The target is a halobacterial output domain-containing protein from Halosimplex pelagicum.

Target sequence: MDGLSQECVAVRRTYDSTATNPSIAVLEALADIKNKRPEELSGPNQPRLYDKVDTDALDQLLTDSEDLTVSFQFEQYRIRVTERELTVTLE

Starting nanobody, numbered sequentially along the chain: QVQLVESGGGLVQPGGRLRLSCAASGFTLRRAEVQWYRQSPGTERELVAAIIVRYGIPDYGDSVKGRFTISRDNAKTTVYLEMNSLKPEDTATYYCSAKRGGRRYWGRGTQVTVSS

In silico complex, binder last:
């Protein structure tokens, strides 16, 4: 474990990628962390998930695979997402 | 049975406007991401605009930003693409696509022709 910093898990949840696109599940998790509705994340002075991540590629990749984890940075968050689970940690 | 049906295409002069519609039958668009793509002969399909229907969150390709607007009705059963300031390079077949939970559905397309 990193003795100079502490990762804090802000969200850990499961979801069904056959019912909810992975990119939308990530958007909903970020909205919950920020105590906002998802549509509020599109405001004029906020970075958008869709501007930082190719969400079509993310969704296609995770829909096609069972043992894949995609990890990426968005703002101060580290996002890890699979076809059935996601975690968001503060870095 | 799931079907997506586009409408509103046609012939228009440069600088004109058109409004395309995409409606679903056999399922609801409420939980889908709906996308408009376009394709000219000899080219790959190009993403034009997208909307997360439940939340009304839009996105646009760079070539249409500021000219096109994607929206949906209050019932979230129809998605629209309003196309303003049309140019000859906007000439293409426009396809509605809906992506929901690992499945992608396509409409048959509607032709938009911008010609003087």
């Amino acid at each position: 474990m990193d003795g100079l910093s502490q990762e804090c898990v802000a969200v850990r949840r499961t979801y069904d990628s056959t019912a909810t696109n992975p990119s939308i599940a990530v958007l909903e998790a970020l909205a919950d962390i920020k105590n906002k509705r998802p549509e509020e994340l599109s405001g004029p002075n906020q970075p958008r998930l869709y501007d930082k991540v190719d969400t079509d590629a993310l969704d296609q990749l995770l829909t096609d695979s069972e043992d894949l984890t995609v990890s990426f940075q968005f703002e101060q968050y580290r996002i890890r997402v699979t076809e059935r689970e996601l975690t968001v940690t503060l870095e | 049975q799931v079907q997506l049906v586009e409408s509103g295409g046609g012939l228009v002069q440069p600088g004109g406007r058109l409004r395309l519609s995409c409606a679903a039958s056999g399922f609801t668009l409420r939980r889908a991401e709906v996308q408009w793509y376009r394709q000219s002969p000899g080219t790959e399909r190009e993403l034009v605009a997208a909307i997360i229907v439940r939340y009304g969150i839009p996105d646009y390709g760079d070539s249409v930003k500021g000219r096109f607007t994607i929206s949906r009705d209050n019932a979230k059963t129809t998605v629209y693409l309003e196309m303003n300031s049309l140019k000859p390079e906007d000439t293409a077949t426009y396809y509605c696509s809906a992506k929901r939970g690992g499945r992608r559905y396509w409409g048959r397309g509607t032709q938009v022709t911008v010609s003087s």

All structures and binding effects described here are predictions from modelled interfaces, not measurements.

## Variant 1: E33F

With E33F, the binder is predicted to fall far behind the starting design, which remains the current lead. In CDR1, E33 lies near the like charges of target D56 and D59. Phenylalanine removes that apparent repulsion, yet the variant has no reliable pose, and the contacts do not explain the loss.

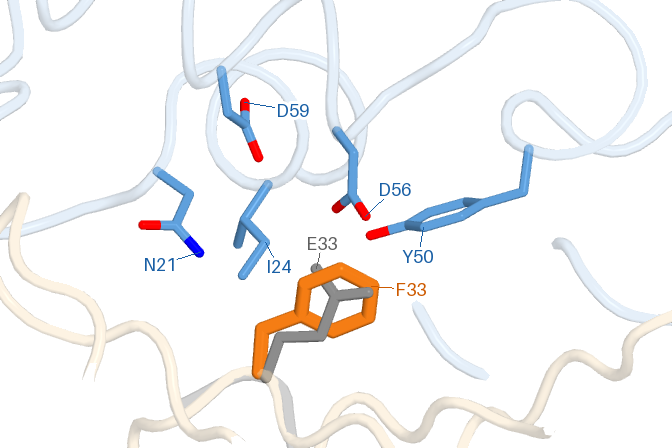
E33F overlaid on the earlier pose near target I24, Y50, D56 and D59, with the old side chain gray, the new one orange and target residues blue. Here and below, any dashes link polar atoms that lie close in one sampled model; only those that persist from model to model count as bonds in the text.

## Variant 2: R100L+G101R+R104Y

Under R100L+G101R+R104Y, predicted affinity goes down. In the current lead's CDR3, R100 grazes target A19 and N21, the G101 backbone hydrogen-bonds to target N21, and R104 forms a salt bridge with target D56. Tyrosine cannot supply that charge, but the variant's placement is uncertain and no single substitution can be blamed.

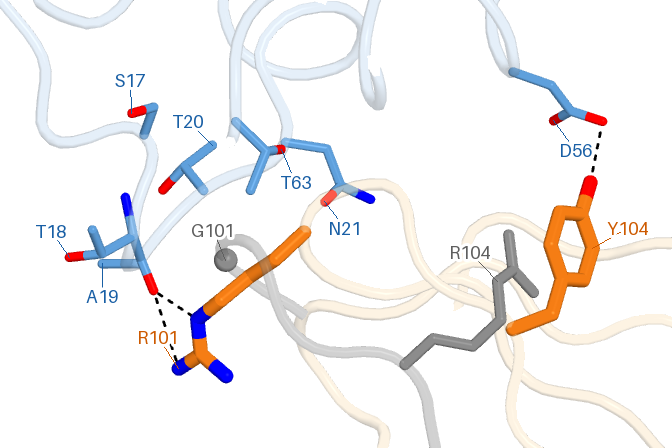
G101R and R104Y, with target S17 to N21, D56 and T63.

## Variant 3: G101Y

The computed verdict on G101Y alone is reduced binding, and the model cannot place the variant with confidence. Glycine's small size and flexibility may let this part of CDR3 approach target N21 closely enough for its backbone hydrogen bond.

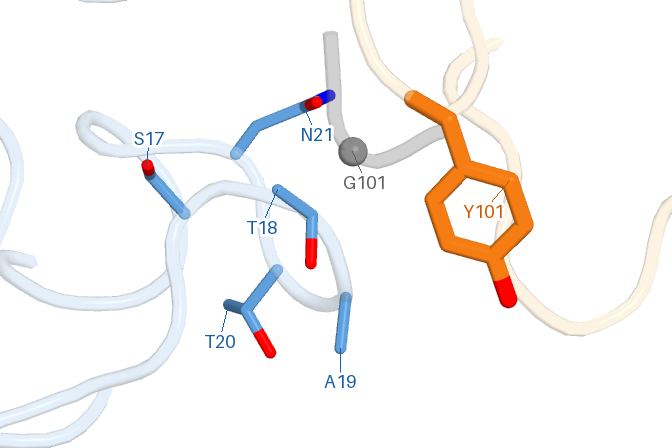
G101Y beside target residues S17 to N21.

## Variant 4: E33M

E33M on the binder lowers predicted binding relative to the current lead, and no dependable pose emerges. Methionine is more flexible than phenylalanine, but neither hydrophobic residue suits this site beside target D56 and D59. The glutamate may have a role that its contacts do not reveal.

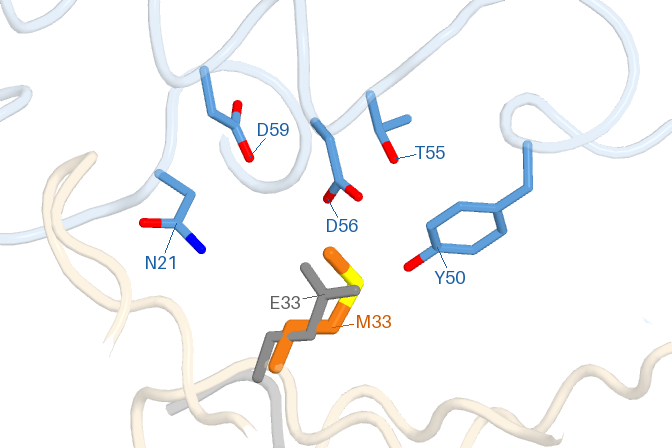
E33M with target N21, Y50, T55, D56 and D59.

## Variant 5: G102L

With G102L, the binder is expected to outperform the current lead, and the variant takes its place. G102 in CDR3 only brushes target S17, N21 and T63. Leucine packs against target S17, P22 and T63, and its backbone hydrogen-bonds to that of S17. The hydrophobic side chain probably fills unused space between the target's loop and helices.

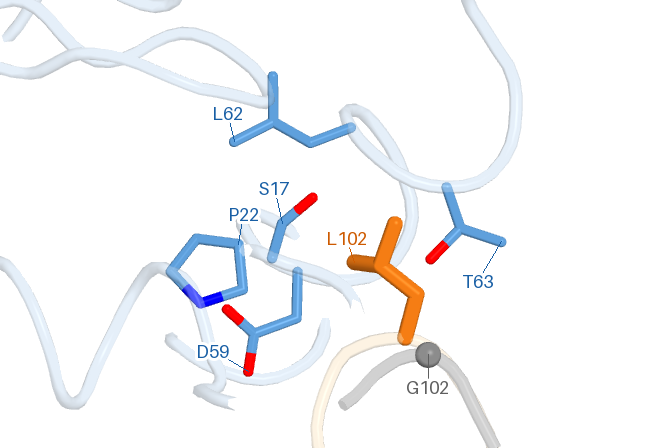
G102L with target S17, P22, L62 and T63.

## Variant 6: T28S

Under T28S, predicted affinity holds steady. Neither threonine nor serine at this CDR1 position makes a persistent contact with the target, consistent with a methyl group being dispensable here. The current lead keeps T28.

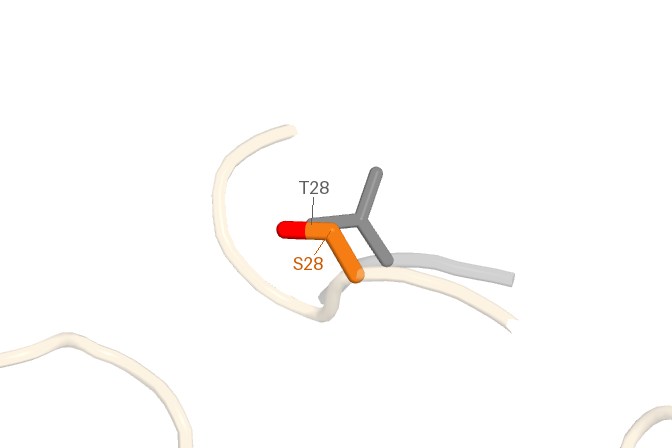
T28S, with no target residue close enough to be drawn.

## Variant 7: L29F+D59Y+R100H

The computed verdict on L29F+D59Y+R100H is improved binding, and all three substitutions enter the current lead. In CDR2, binder D59 has a salt bridge with target R48 but also lies near the like charge of target D51. Tyrosine exchanges both for packing against target Q46 and Y50.

Binder position 29 stays off the interface, and H100, like the arginine it replaces, lightly touches target T18, A19 and N21. Elsewhere, binder I57 gains packing against target P47 and binder K65 against target N45, while binder E33 is no longer close to target D59. The new aromatic packing is a plausible source of the gain, but its contribution is not isolated.

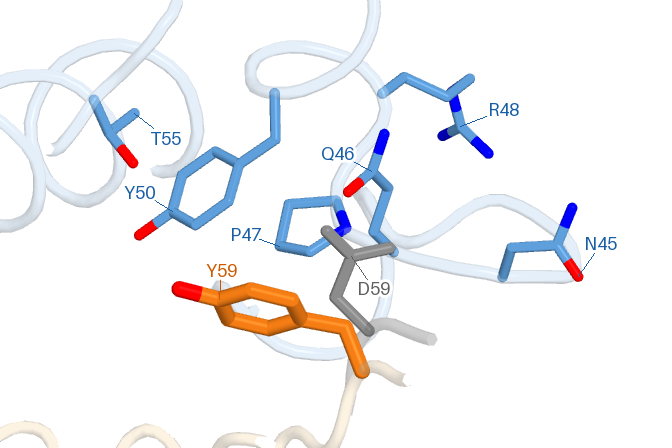
D59Y with target N45, Q46, P47, R48 and Y50.

## Variant 8: L102I

L102I on the binder leaves predicted binding about level, and the current lead keeps leucine. Both residues make backbone hydrogen bonds with target S17 and T63 and pack against them. Isoleucine loses the packing against target P22 at no evident cost, suggesting that either branched aliphatic side chain fits.

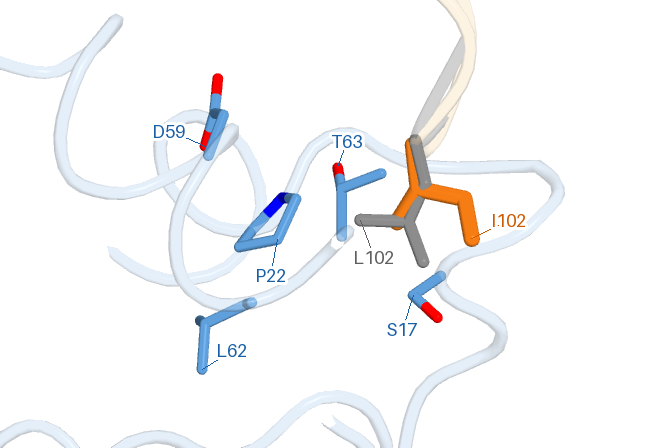
L102I with target S17, P22, L62 and T63.

## Variant 9: I52L

With I52L, the current lead is predicted to remain the better binder by a wide margin. I52 in CDR2 packs against I24 and Y50, both in target helices, whereas the leucine variant has no trustworthy pose. The two side chains differ only in branching, so this site appears to select for shape as well as hydrophobicity.

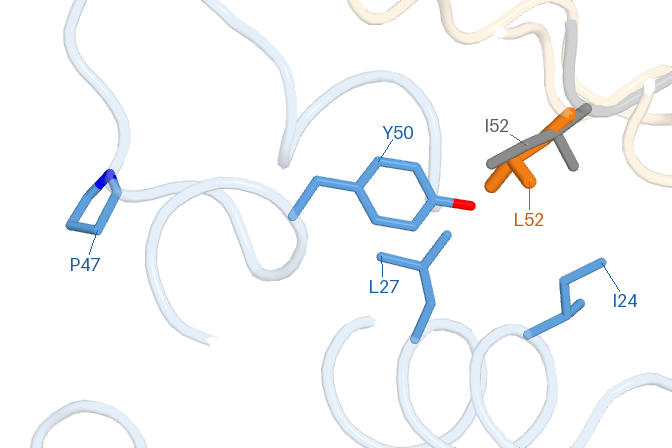
I52L with target I24, L27, P47 and Y50.

## Variant 10: Y55G

Under Y55G, predicted affinity drops sharply and the pose becomes uncertain. Y55 in CDR2 hydrogen-bonds to target E28 and packs against target E28 and P38. Glycine has neither ring nor hydroxyl, so the binder probably loses an anchor on these helices.

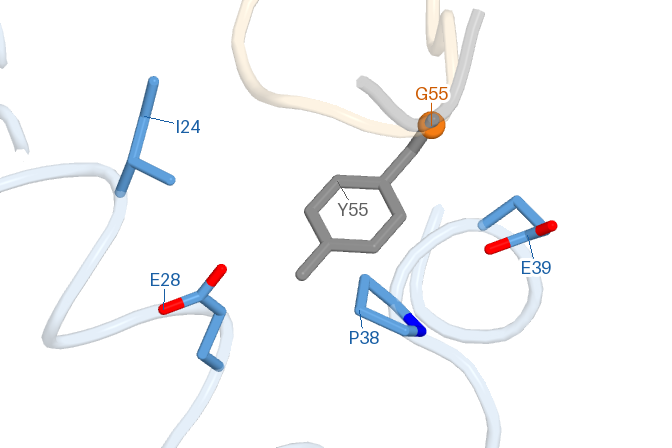
Y55G overlaid on the earlier pose, with target I24, E28, P38 and E39.

## Variant 11: R31A+E33Q+I57L

The computed verdict on R31A+E33Q+I57L is greatly reduced binding. In CDR1, A31 keeps the arginine's glancing contacts with target A19 and N21 and adds one with target I24. Q33 removes the like charge near target D56 but only skims target N21, S23, I24 and T55.

In CDR2, L57 still packs against target P38 and E39 but loses P47, and the salt bridge between binder R54 and target E28 disappears. These effects cannot be separated, although neutralizing E33 again accompanies a predicted loss.

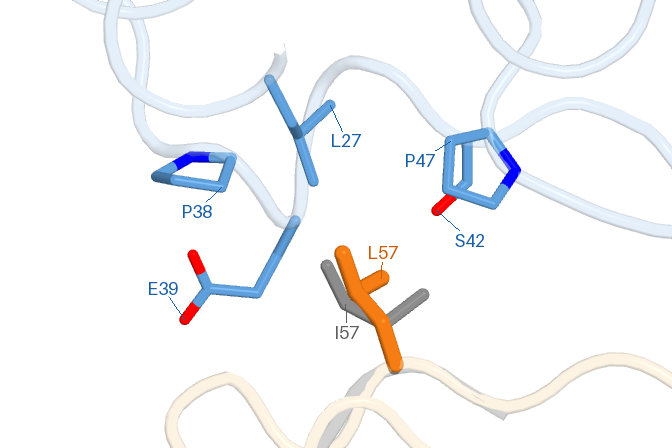
I57L with target L27, P38, E39, S42 and P47.

## Variant 12: Y55F

Y55F on the binder puts predicted binding far below the current lead, with no reliable pose. Phenylalanine retains the ring that packs against target E28 and P38 but lacks the hydroxyl. The hydrogen bond to target E28 therefore appears central to what tyrosine provides.

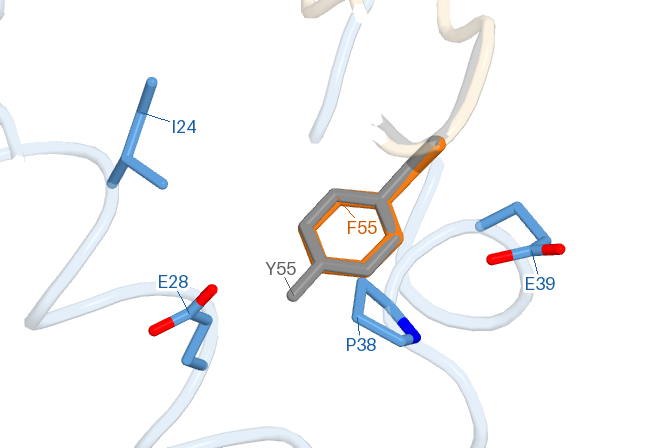
Y55F with target I24, E28, P38 and E39.

## Variant 13: R31K

With R31K, the binder is expected roughly to match the current lead, which keeps arginine. Both side chains are long and positively charged, and both make only marginal contact with target A19 and N21, so the exchange alters little.

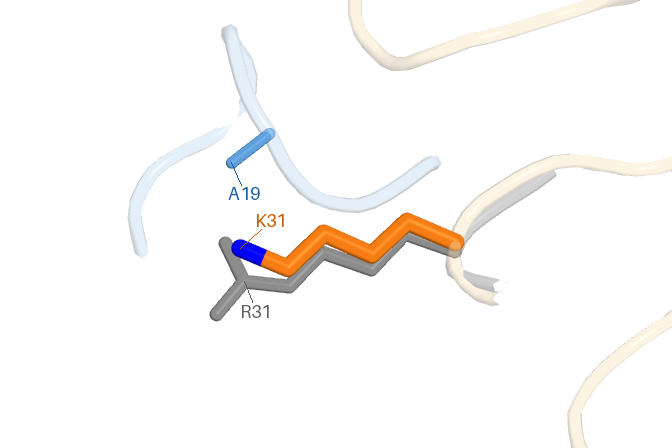
R31K beside target A19.

## Variant 14: R30E

Under R30E, predicted affinity goes up, and the variant becomes the current lead. Neither residue at this CDR1 position has a lasting contact with the target, so the contacts do not account for the gain. An indirect effect of the charge reversal on loop conformation is possible.

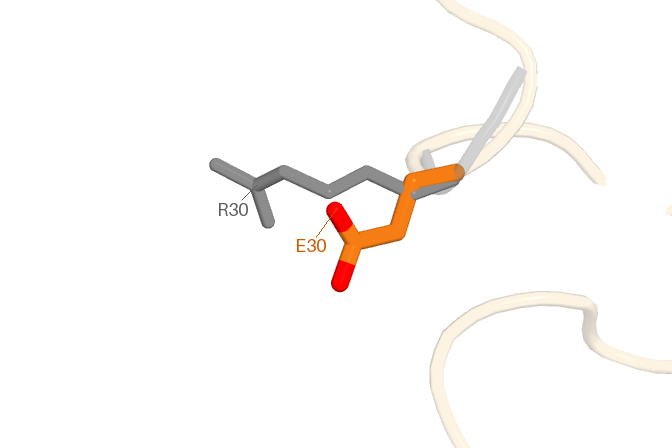
R30E, with no target residue within drawing range.

## Variant 15: R54P

The computed verdict on R54P is improved binding, and it is carried forward. This CDR2 substitution trades a salt bridge with target E28 for slight contact with target I24. Binder I57 also loses packing against target P38, while binder H100 gains a hydrogen bond to the backbone of target A19. Proline restricts the backbone and may hold CDR2 in a favorable shape, outweighing the lost contacts.

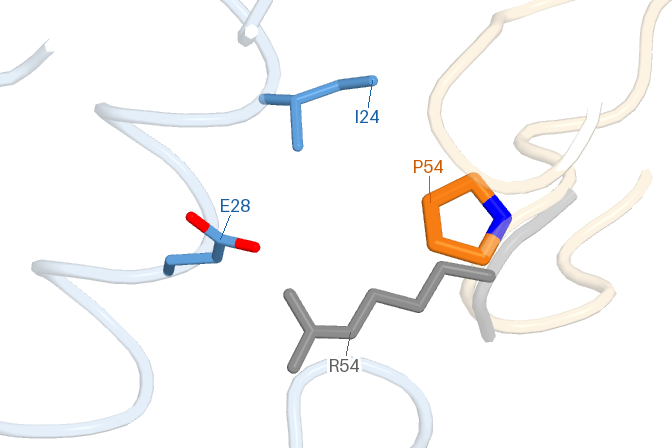
R54P with target I24 and E28.

## Variant 16: Y55Q

Y55Q on the binder lowers predicted binding steeply, and the model finds no convincing pose. Tyrosine hydrogen-bonds to target E28 and packs against target E28, P38 and E39. Glutamine can donate a hydrogen bond but is shorter and has no ring. Together with the glycine and phenylalanine variants, this suggests that the site needs both ring and hydroxyl.

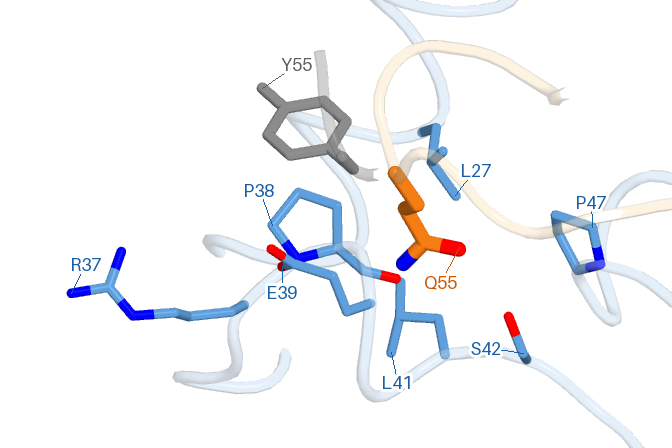
Y55Q overlaid on the earlier pose, with target L27, P38, E39 and S42.

## Variant 17: R104E

With R104E, the current lead is predicted to stay far ahead. R104 in CDR3 forms a salt bridge with D56 on a target helix. The variant's pose is unresolved, but glutamate would bring a negative charge to that aspartate, probably turning attraction into repulsion.

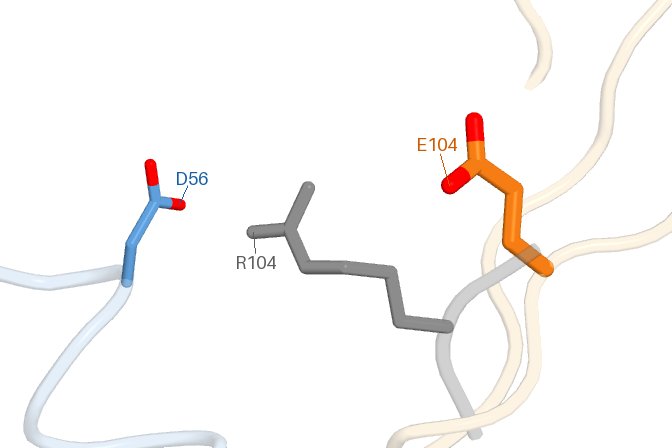
R104E beside target D56.

## Variant 18: P58S

Under P58S, predicted affinity is essentially unchanged, and the current lead keeps proline. P58 in CDR2 grazes target N45 and Q46, whereas S58 makes a backbone hydrogen bond to target R48. Binder I57 shifts from target P47 to Y50, and binder K99 gains packing against target D59. However, binder Y59 and K65 lose their packing against target Q46 and N45, respectively, and binder E33 nears the like charge of target D59. The gains and losses appear to cancel.

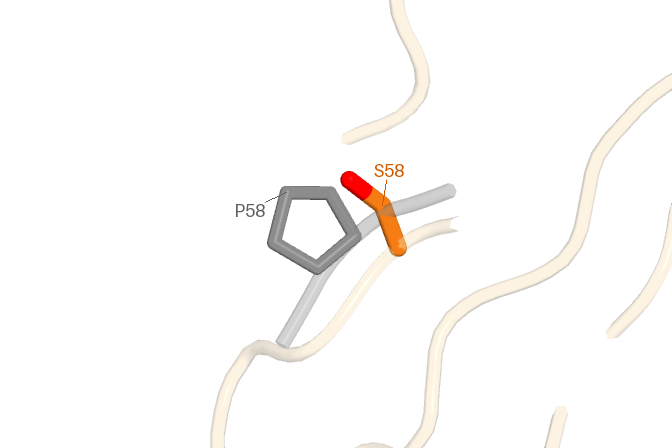
P58S, with no target residue near enough to be shown.

## Variant 19: I52E+K99R+G101P

The computed verdict on I52E+K99R+G101P is much weaker binding, with no dependable pose. I52E brings charge to a site that packs against target I24 and Y50. K99R keeps the charge but reshapes a CDR3 side chain that forms salt bridges with target D56 and D59. G101P constrains a backbone that, like that of K99, hydrogen-bonds to target N21. Any of the three could contribute.

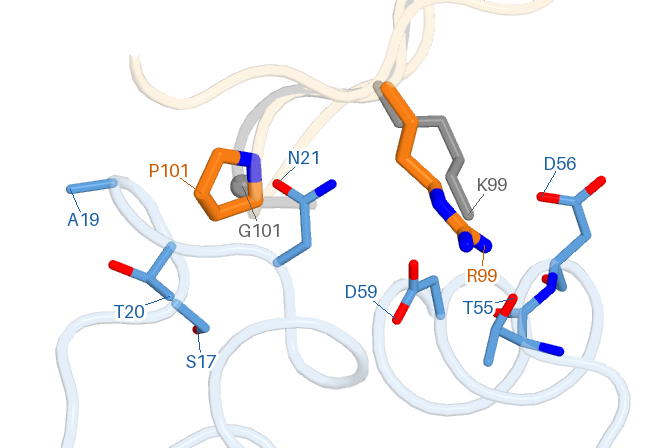
K99R and G101P overlaid on the earlier pose, with target A19, N21, D56 and D59.

## Final design and target preferences

The best design overall carries L29F+R30E+R54P+D59Y+R100H+G102L. It is predicted to bind far better than the starting nanobody, and its interface is modelled with confidence.

Final sequence: QVQLVESGGGLVQPGGRLRLSCAASGFTFERAEVQWYRQSPGTERELVAAIIVPYGIPYYGDSVKGRFTISRDNAKTTVYLEMNSLKPEDTATYYCSAKHGLRRYWGRGTQVTVSS

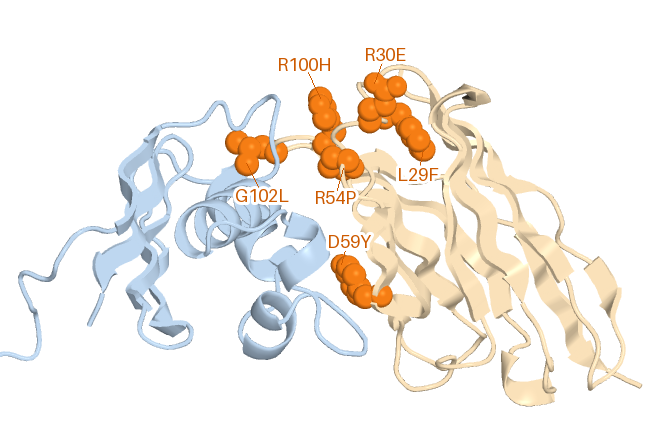
The final complex, with the target pale blue, the binder pale orange and the side chains that differ from the start as orange spheres.

The predictions favor positive and polar partners for the target's acidic helix. Binder K99 pairs with target D56 and D59, and binder R104 with D56, which also takes hydrogen bonds from binder Q35 and Y37. Along the target's S17 to N21 loop, they favor a close CDR3 approach, with backbone hydrogen bonds and glycine at binder position 101. Leucine or isoleucine at binder position 102 supplies packing against target S17 and T63.

In CDR2, the predictions favor isoleucine at position 52 against target I24 and Y50, proline at 54, and tyrosine at 55 against target E28, P38 and E39. Binder I57 and Y59 extend the packing to target Q46, P47 and Y50, although neither is tested alone. In the final model, binder R31 also hydrogen-bonds to target T20 and forms a salt bridge with target E28.

The predictions argue against negative charge at binder position 104, bulk at 101, and even conservative substitutions at 52 and 55. They also favor keeping binder E33 despite its acidic neighbors on the target, so an apparent charge clash is not sufficient reason to replace a residue.